How can an antibody grip a surface where greasy helical side chains lie among charged groups and exposed backbone? The greasy parts need nonpolar partners of matching shape, while any polar group that is covered needs a replacement for its lost water. This is the problem posed by the target here, a DNA packaging protein.

Target sequence: MMIVTLEEVKNWLRVDFSDDDTLITTLINAAEEYLKNATGITFDATNYLAKIFCMTLIADWYENRELIGKASDQVRPILQSILAQLTYAYGGETT

Starting antibody Fv: VH: EVQLVQSGAEVKKPGASVKVSCKASGYTYTNLNLHWVRQAPGQGLEWIGGIYLLLDETVYRRKFQGRVTMTADTSTSTVYMELSSLRSEDTAVYYCARLGVHGAFKVWGQGTLVTVSS VL: DVQVTQSPSSLSASVGDRVTITCRSSQSIKNKGIINPVSWYLHKPGKAPQLLIYEASKRASGVPDRFSGSGSGTDFTLTISSLQPEDFATYYCMQNLFMVGTFGQGTKVEIK

Modelled complex:
């Protein structure tokens, strides 16, 4: 399941041309992959925090292409906070 | 294809520390999620911890908290695990493994034997 | 910490037998429509573990179709439909949740 679509991300980035569609699709896949690996959960488009996580990370990478694979210092704390909130919200009972 | 190559076997005395390296090769991006798993003789697989490089997060199993440190050198694509205050029960084969897109360890290092004896 | 319990801890079987191993996690997900996957591994002495099944039911590349996985929530099963000589090994389930990995204690499959 997808968290964000190419169209949604293009609107978020204010991109109205198609030249970067392959790049943006790659960024979408990378952001969704990280979130799945870090949480162990496959989120979908109904999770607002997961969407903001992905949108924020993709926007950071799109503006800082030499940093793809890392979050910039400006967004890293925000992404860490969202990840912690997702962990808390979706954590089940332990025994 | 990604390969993980670990440093060689170590023999240590109780109370010492060991630092094992794991180098990823055949890999061109820096988003590396490497974990460490060990197996002591006659025992099962035991997860120690992992490093998630994108957000600079490290997570350790509570049992190892305070004794283990995981670090990375992104310029060489190498992750290190250091285990301190070694005991005889730390004798084990230590594996690094890459956490893949589906939450599973598909790629494993060859293993590093650490022997702790007096 | 999350605990993952396998059953049985060992079993004896003959070539051609159907083998079933179960795995139970102490951690569940609050939204049961989002299933956190379990992965299954084969491990032989002197070799690195080999991934068999990921996301509870999907076979890894190159894994024979006699291996199948099922389950959701907290209960998962690995099935070997017709045991082959190379399948005598120790099998582990593992759950990776919220950056923490947890292995079951293992199931040793021995020749009868």
């Amino acid at each position: 399941m997808m968290i964000v679509t190419l169209e949604e991300v293009k609107n978020w980035l204010r991109v109205d041309f198609s030249d970067d569609d392959t790049l943006i699709t790659t960024l979408i896949n990378a952001a969704e992959e990280y979130l799945k690996n870090a949480t162990g959960i496959t989120f979908d488009a109904t999770n607002y925090l997961a969407k903001i996580f992905c949108m924020t990370l993709i926007a950071d990478w799109y503006e800082n292409r030499e940093l793809i694979g890392k979050a910039s210092d400006q967004v890293r704390p925000i992404l860490q906070s969202i990840l912690a909130q997702l962990t808390y919200a979706y954590g089940g009972e332990t025994t | 294809e990604v390969q993980l190559v670990q440093s060689g076997a170590e023999v240590k005395k109780p109370g010492a520390s060991v630092k094992v390296s794991c180098k990823a090769s055949g890999y061109t991006y820096t988003n590396l999620n490497l974990h460490w798993v060990r197996q002591a003789p006659g025992q099962g697989l035991e997860w120690i911890g992992g490093i998630y490089l994108l957000l600079d997060e490290t997570v350790y199993r509570r049992k190892f908290q305070g004794r283990v440190t995981m670090t990375a050198d992104t310029s060489t694509s190498t992750v290190y695990m250091e285990l301190s205050s070694l005991r005889s029960e730390d004798t084990a084969v230590y594996y690094c493994a890459r956490l893949g897109v589906h939450g599973a360890f598909k790629v494993w290092g060859q293993g590093t034997l650490v022997t702790v004896s007096s | 910490d999350v605990q993952v319990t396998q059953s049985p801890s060992s079993l004896s079987a003959s070539v051609g037998d159907r083998v079933t191993i179960t795995c139970r996690s102490s951690q569940s997900i609050k939204n049961k429509g989002i299933i956190n996957p379990v992965s299954w591994y084969l491990h032989k002495p002197g070799k690195a573990p080999q991934l068999l099944i990921y996301e509870a039911s999907k076979r890894a590349s190159g894994v024979p179709d006699r291996f199948s996985g099922s389950g959701s929530g907290t209960d998962f099963t690995l099935t070997i439909s017709s045991l082959q000589p190379e399948d005598f090994a120790t099998y582990y389930c593992m759950q990776n949740l919220f950056m923490v990995g947890t292995f079951g204690q293992g199931t040793k499959v021995e020749i009868k």

All structures and effects described come from computer prediction rather than measurement, and real binding may differ. Residues marked HC (heavy chain) or LC (light chain) belong to the binder, and all others to the target. Numbering runs sequentially along each chain. Each design is built on and compared with the reference, the best design so far.

## Design 1

Are HC Y52→F, HC G100→F and LC P37→L favourable or unfavourable for binding?

Unfavourable, the prediction says. In the reference, HC Y52 rests against Y34 and A38, the HC G100 backbone hydrogen-bonds to N37, and LC P37 has no lasting contact. Replacing glycine with phenylalanine may restrict that backbone, but the variant cannot be placed reliably, so the cause is uncertain.

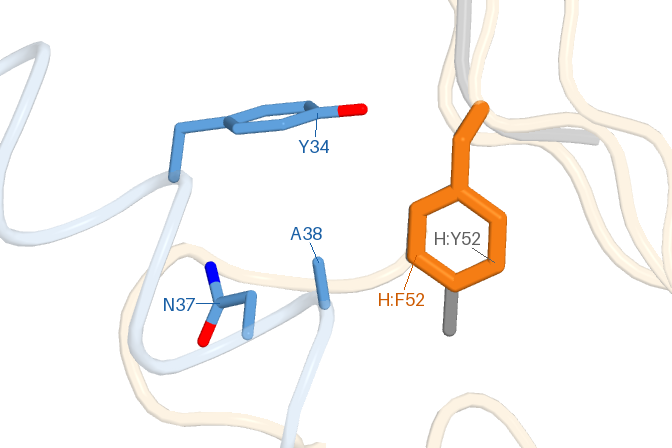
HC Y52→F beside Y34, N37 and A38, with the old side chain gray, the new one orange and target residues blue. Only one of the repeated predictions is pictured each time, with dashes for its possible hydrogen bonds; a bond that most other predictions lack is treated as absent in the text.

## Design 2

Does the variant with HC N33→L, HC G100→L and LC F98→N bind less or more avidly than the reference?

Far less avidly, as modelled. LC F98 originally lies against T39, I41, T87, Y90 and G91, whereas HC N33 only grazes the target. Asparagine may be too polar for the phenylalanine's site, and HC G100 again loses its flexibility. No dependable structure emerges to test either idea.

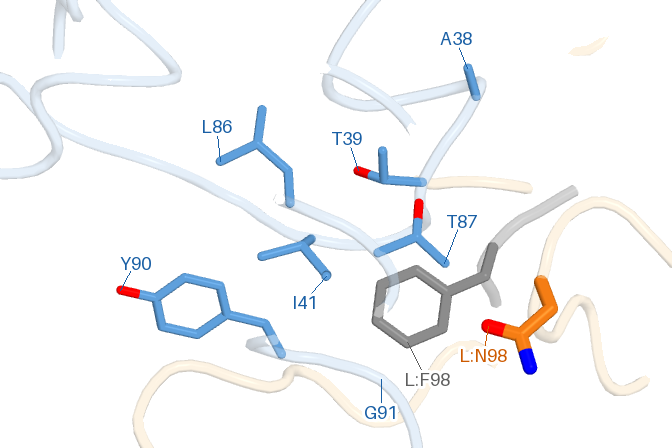
LC F98→N among target T39, I41, T87 and Y90.

## Design 3

Do HC N31→M, HC L54→F and HC G100→Y disrupt association with the target?

Yes, association is predicted to suffer. HC N31 is peripheral, but HC L54 nestles among Y34, W61, G69 and K70, pairing its backbone with that of A71. A rigid ring might crowd this arrangement, although the new contacts are unresolved and the glycine mutation could also be responsible.

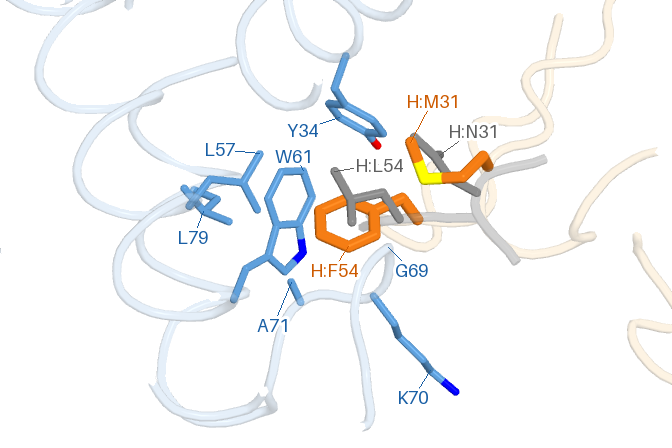
HC L54→F and HC N31→M near target Y34, W61, G69 and A71.

## Design 4

Compared with the reference, do HC Y52→F, LC I29→F and LC M99→F improve binding?

No, computed binding declines sharply. LC I29 normally touches I41, while LC M99 meets A38 and L83 and forms a backbone hydrogen bond with A38. Rings may fit these places less easily than aliphatic chains, but the variant's position is too uncertain to tell.

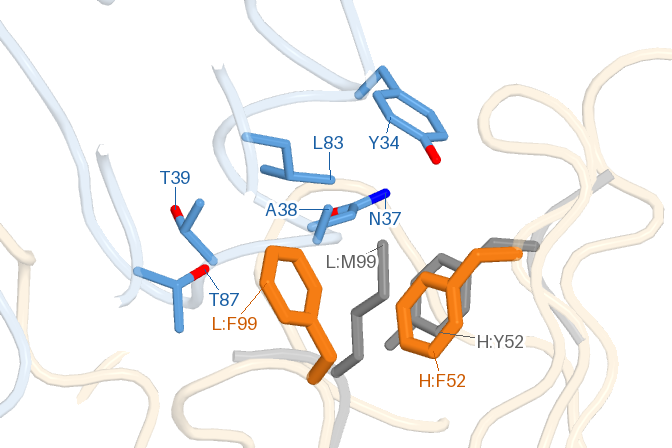
LC M99→F and HC Y52→F, overlaid on the reference pose, near target Y34, A38 and L83.

## Design 5

Are HC L55→K, HC E57→Q and LC S28→H likely to harm binding?

Yes, they are expected to be very harmful. HC E57 and LC S28 hardly reach the target, but HC L55 sits against Y34, F53, L79 and Q80. Burying a lysine charge in this largely nonpolar patch is a plausible cost, though no trustworthy bound structure confirms it.

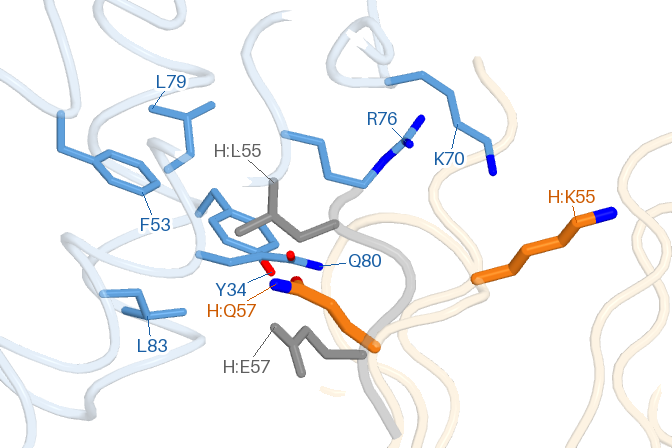
HC L55→K and HC E57→Q, superimposed on the reference pose, near target F53, L79 and Q80.

## Design 6

Is the combination of HC L54→W, LC S28→V and LC N36→Q favourable or unfavourable?

Strongly unfavourable in the prediction, which settles on no clear docking. Tryptophan may overfill the space HC L54 occupies beside Y34 and W61. Glutamine also lengthens LC N36, which already touches G40, so the blame cannot be assigned to one mutation.

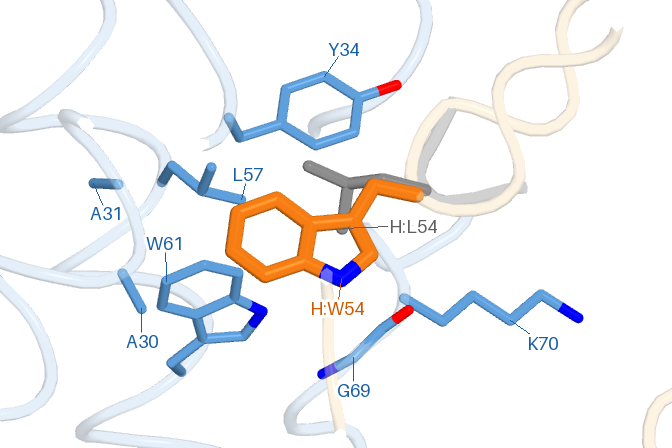
HC L54→W beside target Y34, L57, W61 and K70.

## Design 7

With HC L54→I, HC V101→Y and LC M99→I, does the antibody bind less or more avidly?

Much less avidly, by computation, and its placement is unclear. Isoleucine branches close to the backbone, which might disturb the bonds from HC L54 to A71 and from LC M99 to A38. Tyrosine adds bulk where HC V101 only brushes E33 and N37.

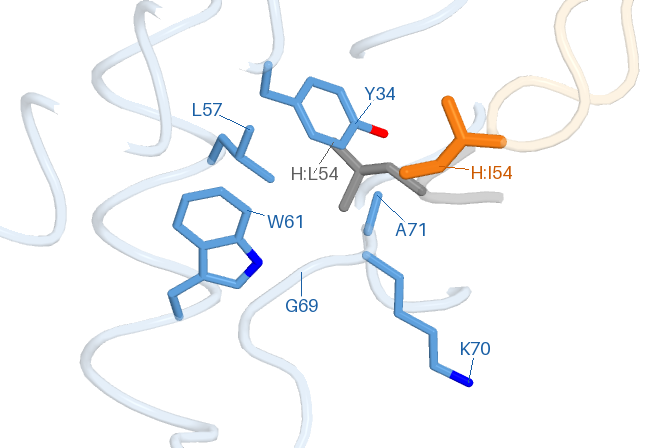
HC L54→I beside target Y34, W61, G69 and A71.

## Design 8

Do HC Y52→R, HC L55→F, HC D56→R and LC I34→P disrupt association?

Yes, severe disruption is predicted. In the reference, HC D56 forms salt bridges with K70 and R76, so reversing its charge may bring repulsion. Another arginine replaces the ring lying against Y34 and A38. Without a credible model of this complex, these remain suspects only.

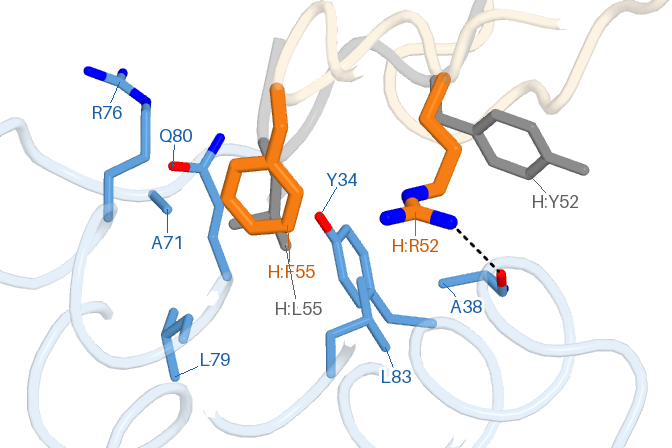
HC L55→F and HC Y52→R near target Y34, A38, L79 and Q80.

## Design 9

Does binding improve on the reference with HC T30→Y, HC L55→Y, LC K30→I and LC N31→W?

No, predicted binding falls steeply. Tyrosine may be too large for the HC L55 site by F53 and L79. The light-chain mutations also alter residues touching G91 and Y90, and where any of the new side chains settle is unknown.

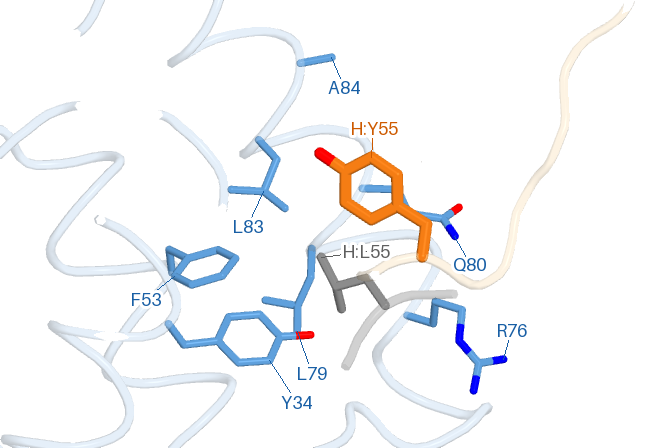
HC L55→Y among target Y34, F53, L79 and Q80.

## Design 10

Are HC L55→V, HC E57→Y, HC V101→S and LC F98→A likely to be harmful?

No, they are predicted to be beneficial, and all four pass into the new reference. HC V55 gives up Y34 and F53 but touches L79 and L83, keeping its backbone bond to Q80. HC Y57 lies along Q80, L83 and A84, where glutamate scarcely made contact. HC S101 stays marginal.

LC A98 loses much of the ring's packing, yet keeps Y90 and the T39 backbone bond, and its backbone gains a bond to T87. The antibody shifts, adding hydrogen bonds from HC Y52 to A38 and HC D56 to Q80 while losing those from HC G100 to N37 and LC M99 to A38. Smaller side chains may permit this reseating, but no mutation is tested alone.

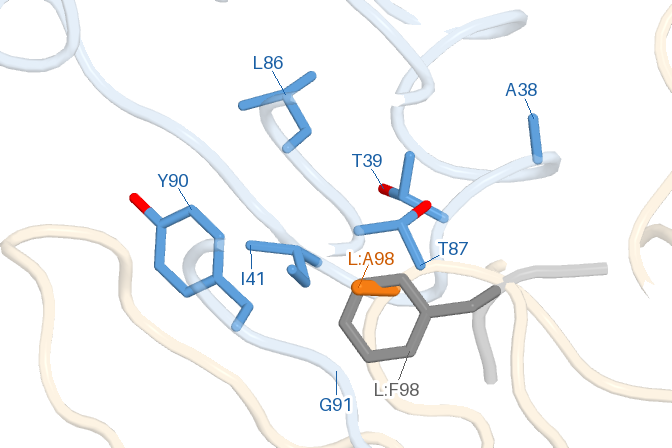
LC F98→A among target T39, I41, T87 and Y90.

## Design 11

Are LC E55→Y, LC L97→Y and LC M99→H favourable or unfavourable for binding?

Highly unfavourable, as computed. Tyrosine cannot reproduce the salt bridge between LC E55 and K36. Polar rings also replace LC L97 against I41 and LC M99 against T39 and L83. Any of these could matter, since the bound arrangement is left in doubt.

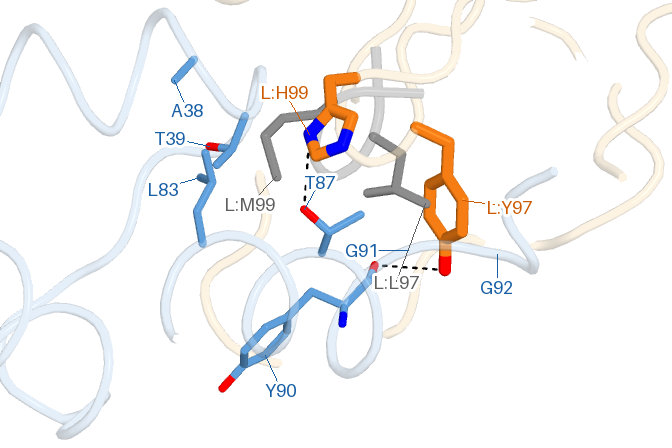
LC M99→H and LC L97→Y near target T39, L83, T87 and Y90.

## Design 12

Does the variant carrying HC N31→W, HC N33→L, HC G100→T and HC S101→H bind less or more avidly?

Far less avidly, according to the prediction. Yet HC W31 extends from Y34 to A30 and W61, and HC L33 turns a glancing contact into packing against Y34, N37 and A38. HC T100 loses only a faint touch on N37, which HC H101 retains. These contacts do not explain the loss, though the loop may depend on glycine's flexibility.

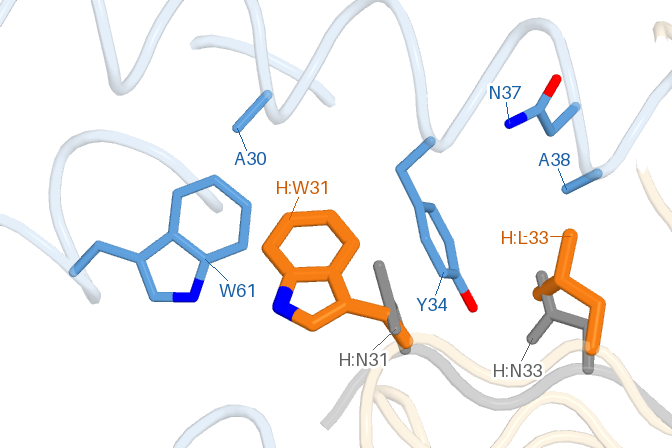
HC N31→W and HC N33→L beside target A30, Y34, A38 and W61.

## Design 13

Do HC L54→V, HC Y57→W, HC G103→S and LC N96→W disrupt association?

Yes, modelled association weakens. HC W57 additionally reaches T94 and T95, and LC W96 gains a hydrogen bond to the A38 backbone. However, the shorter HC V54 loses K70, and HC S103 bonds to N37 without glycine's backbone-to-backbone pairing. The HC Y52 bond to A38 also disappears, so the losses may outweigh the added reach.

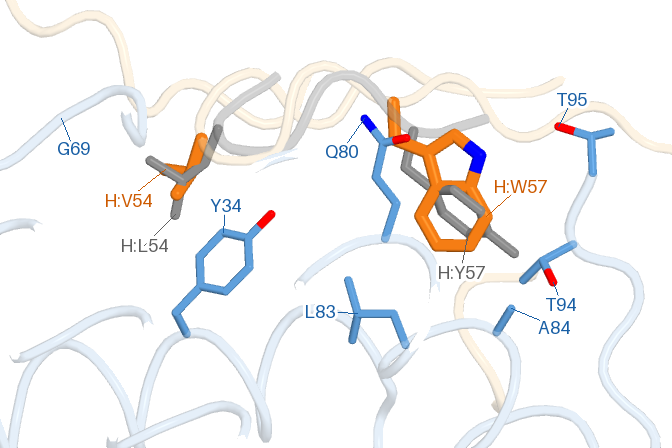
HC L54→V and HC Y57→W near target Y34, Q80, L83 and T95.

## Design 14

Relative to the reference, is binding improved by HC L34→I, HC G103→L and LC L97→V?

No, it is expected to decline greatly, with no well-defined complex. HC L34 has no stable target contact, and LC L97 leans on I41. HC G103 pairs its backbone with that of N37, a close approach that a leucine side chain could obstruct.

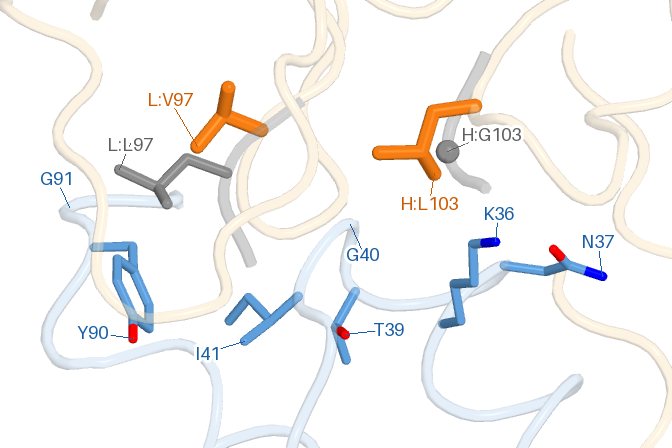
HC G103→L and LC L97→V near target N37, G40, I41 and Y90.

## Design 15

Are HC N33→R, HC D56→L, LC I34→Y and LC N96→Q likely to harm binding?

Yes, harm is predicted. HC R33 and LC Q96 engage A38 more fully, and HC L56 trades K70 for R76. LC Y34 covers G40, I41 and T42, exchanging a backbone bond with T42 for a bond to G40. Elsewhere, LC A98 loses its bond to T87 and HC H102 leaves K36. Those losses, or removing an acid near two basic residues, may account for the decline.

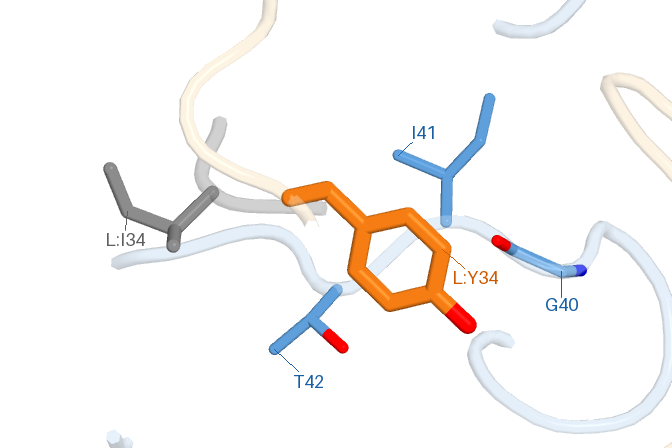
LC I34→Y beside target G40, I41 and T42.

## Design 16

Are HC L99→V, LC K32→S and LC L97→S favourable or unfavourable for binding?

Strongly favourable in the prediction, and all three are kept. LC S97 exchanges leucine's packing against I41 for a hydrogen bond to the Y90 backbone. HC V99 draws back from N37 and A38, and LC S32 drops lysine's faint contacts.

LC I29 loses Y90, but HC S101 gains a backbone bond to N37 and HC H102 now touches and hydrogen-bonds to G40. Trimming side chains may let these loops reach the target's backbone, although the credit belongs to the set.

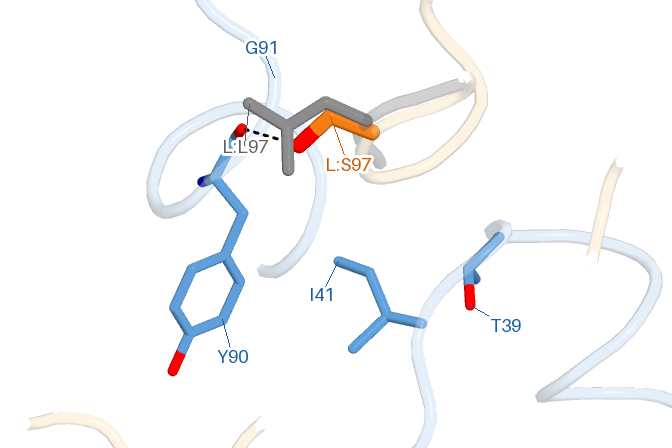
LC L97→S near target T39, I41, Y90 and G91.

## The resulting antibody

Which design comes out best?

Design 16, which also carries the mutations of design 10. It is predicted to bind far better than the start, with a confidently modelled interface.

Its sequence: VH: EVQLVQSGAEVKKPGASVKVSCKASGYTYTNLNLHWVRQAPGQGLEWIGGIYLLVDYTVYRRKFQGRVTMTADTSTSTVYMELSSLRSEDTAVYYCARVGSHGAFKVWGQGTLVTVSS VL: DVQVTQSPSSLSASVGDRVTITCRSSQSIKNSGIINPVSWYLHKPGKAPQLLIYEASKRASGVPDRFSGSGSGTDFTLTISSLQPEDFATYYCMQNSAMVGTFGQGTKVEIK

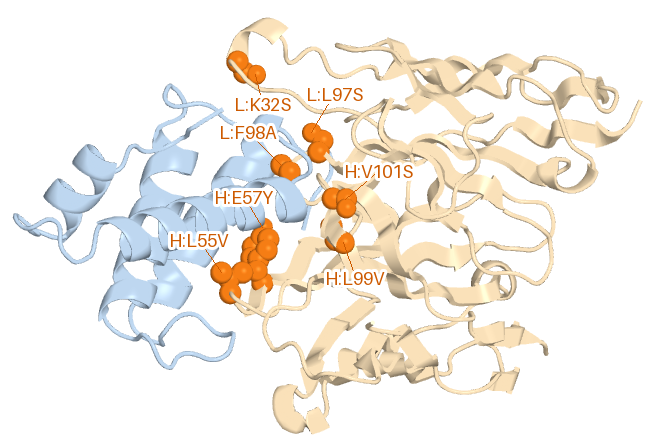
The whole final complex, with the target pale blue, the binder pale orange and side chains that differ from the start as orange spheres.

What does this target want from a binder?

The predictions favour compact nonpolar side chains against the helices: HC L54 by Y34 and L57, HC V55 by L79 and L83, and LC M99 by A38, T39 and L83. Tyrosine suits HC position 52, bonding to A38, and HC position 57, lying along Q80, L83 and A84. An acid at LC position 55 pairs with K36.

Along N37 to T42 and around Y90, they favour hydrogen bonds involving backbone. These come largely from small residues, including HC S101, HC G103, LC S97 and LC A98, supported by HC H102, LC N36 and LC N96.

They disfavour designs that replace HC L54, HC G100 or HC G103, put a ring or positive charge at HC position 55, or remove the acid at HC position 56 or LC position 55. Because the mutations come in groups, each warning is an inference. Overall, the predictions favour making room for backbone pairing over adding bulk for extra contact.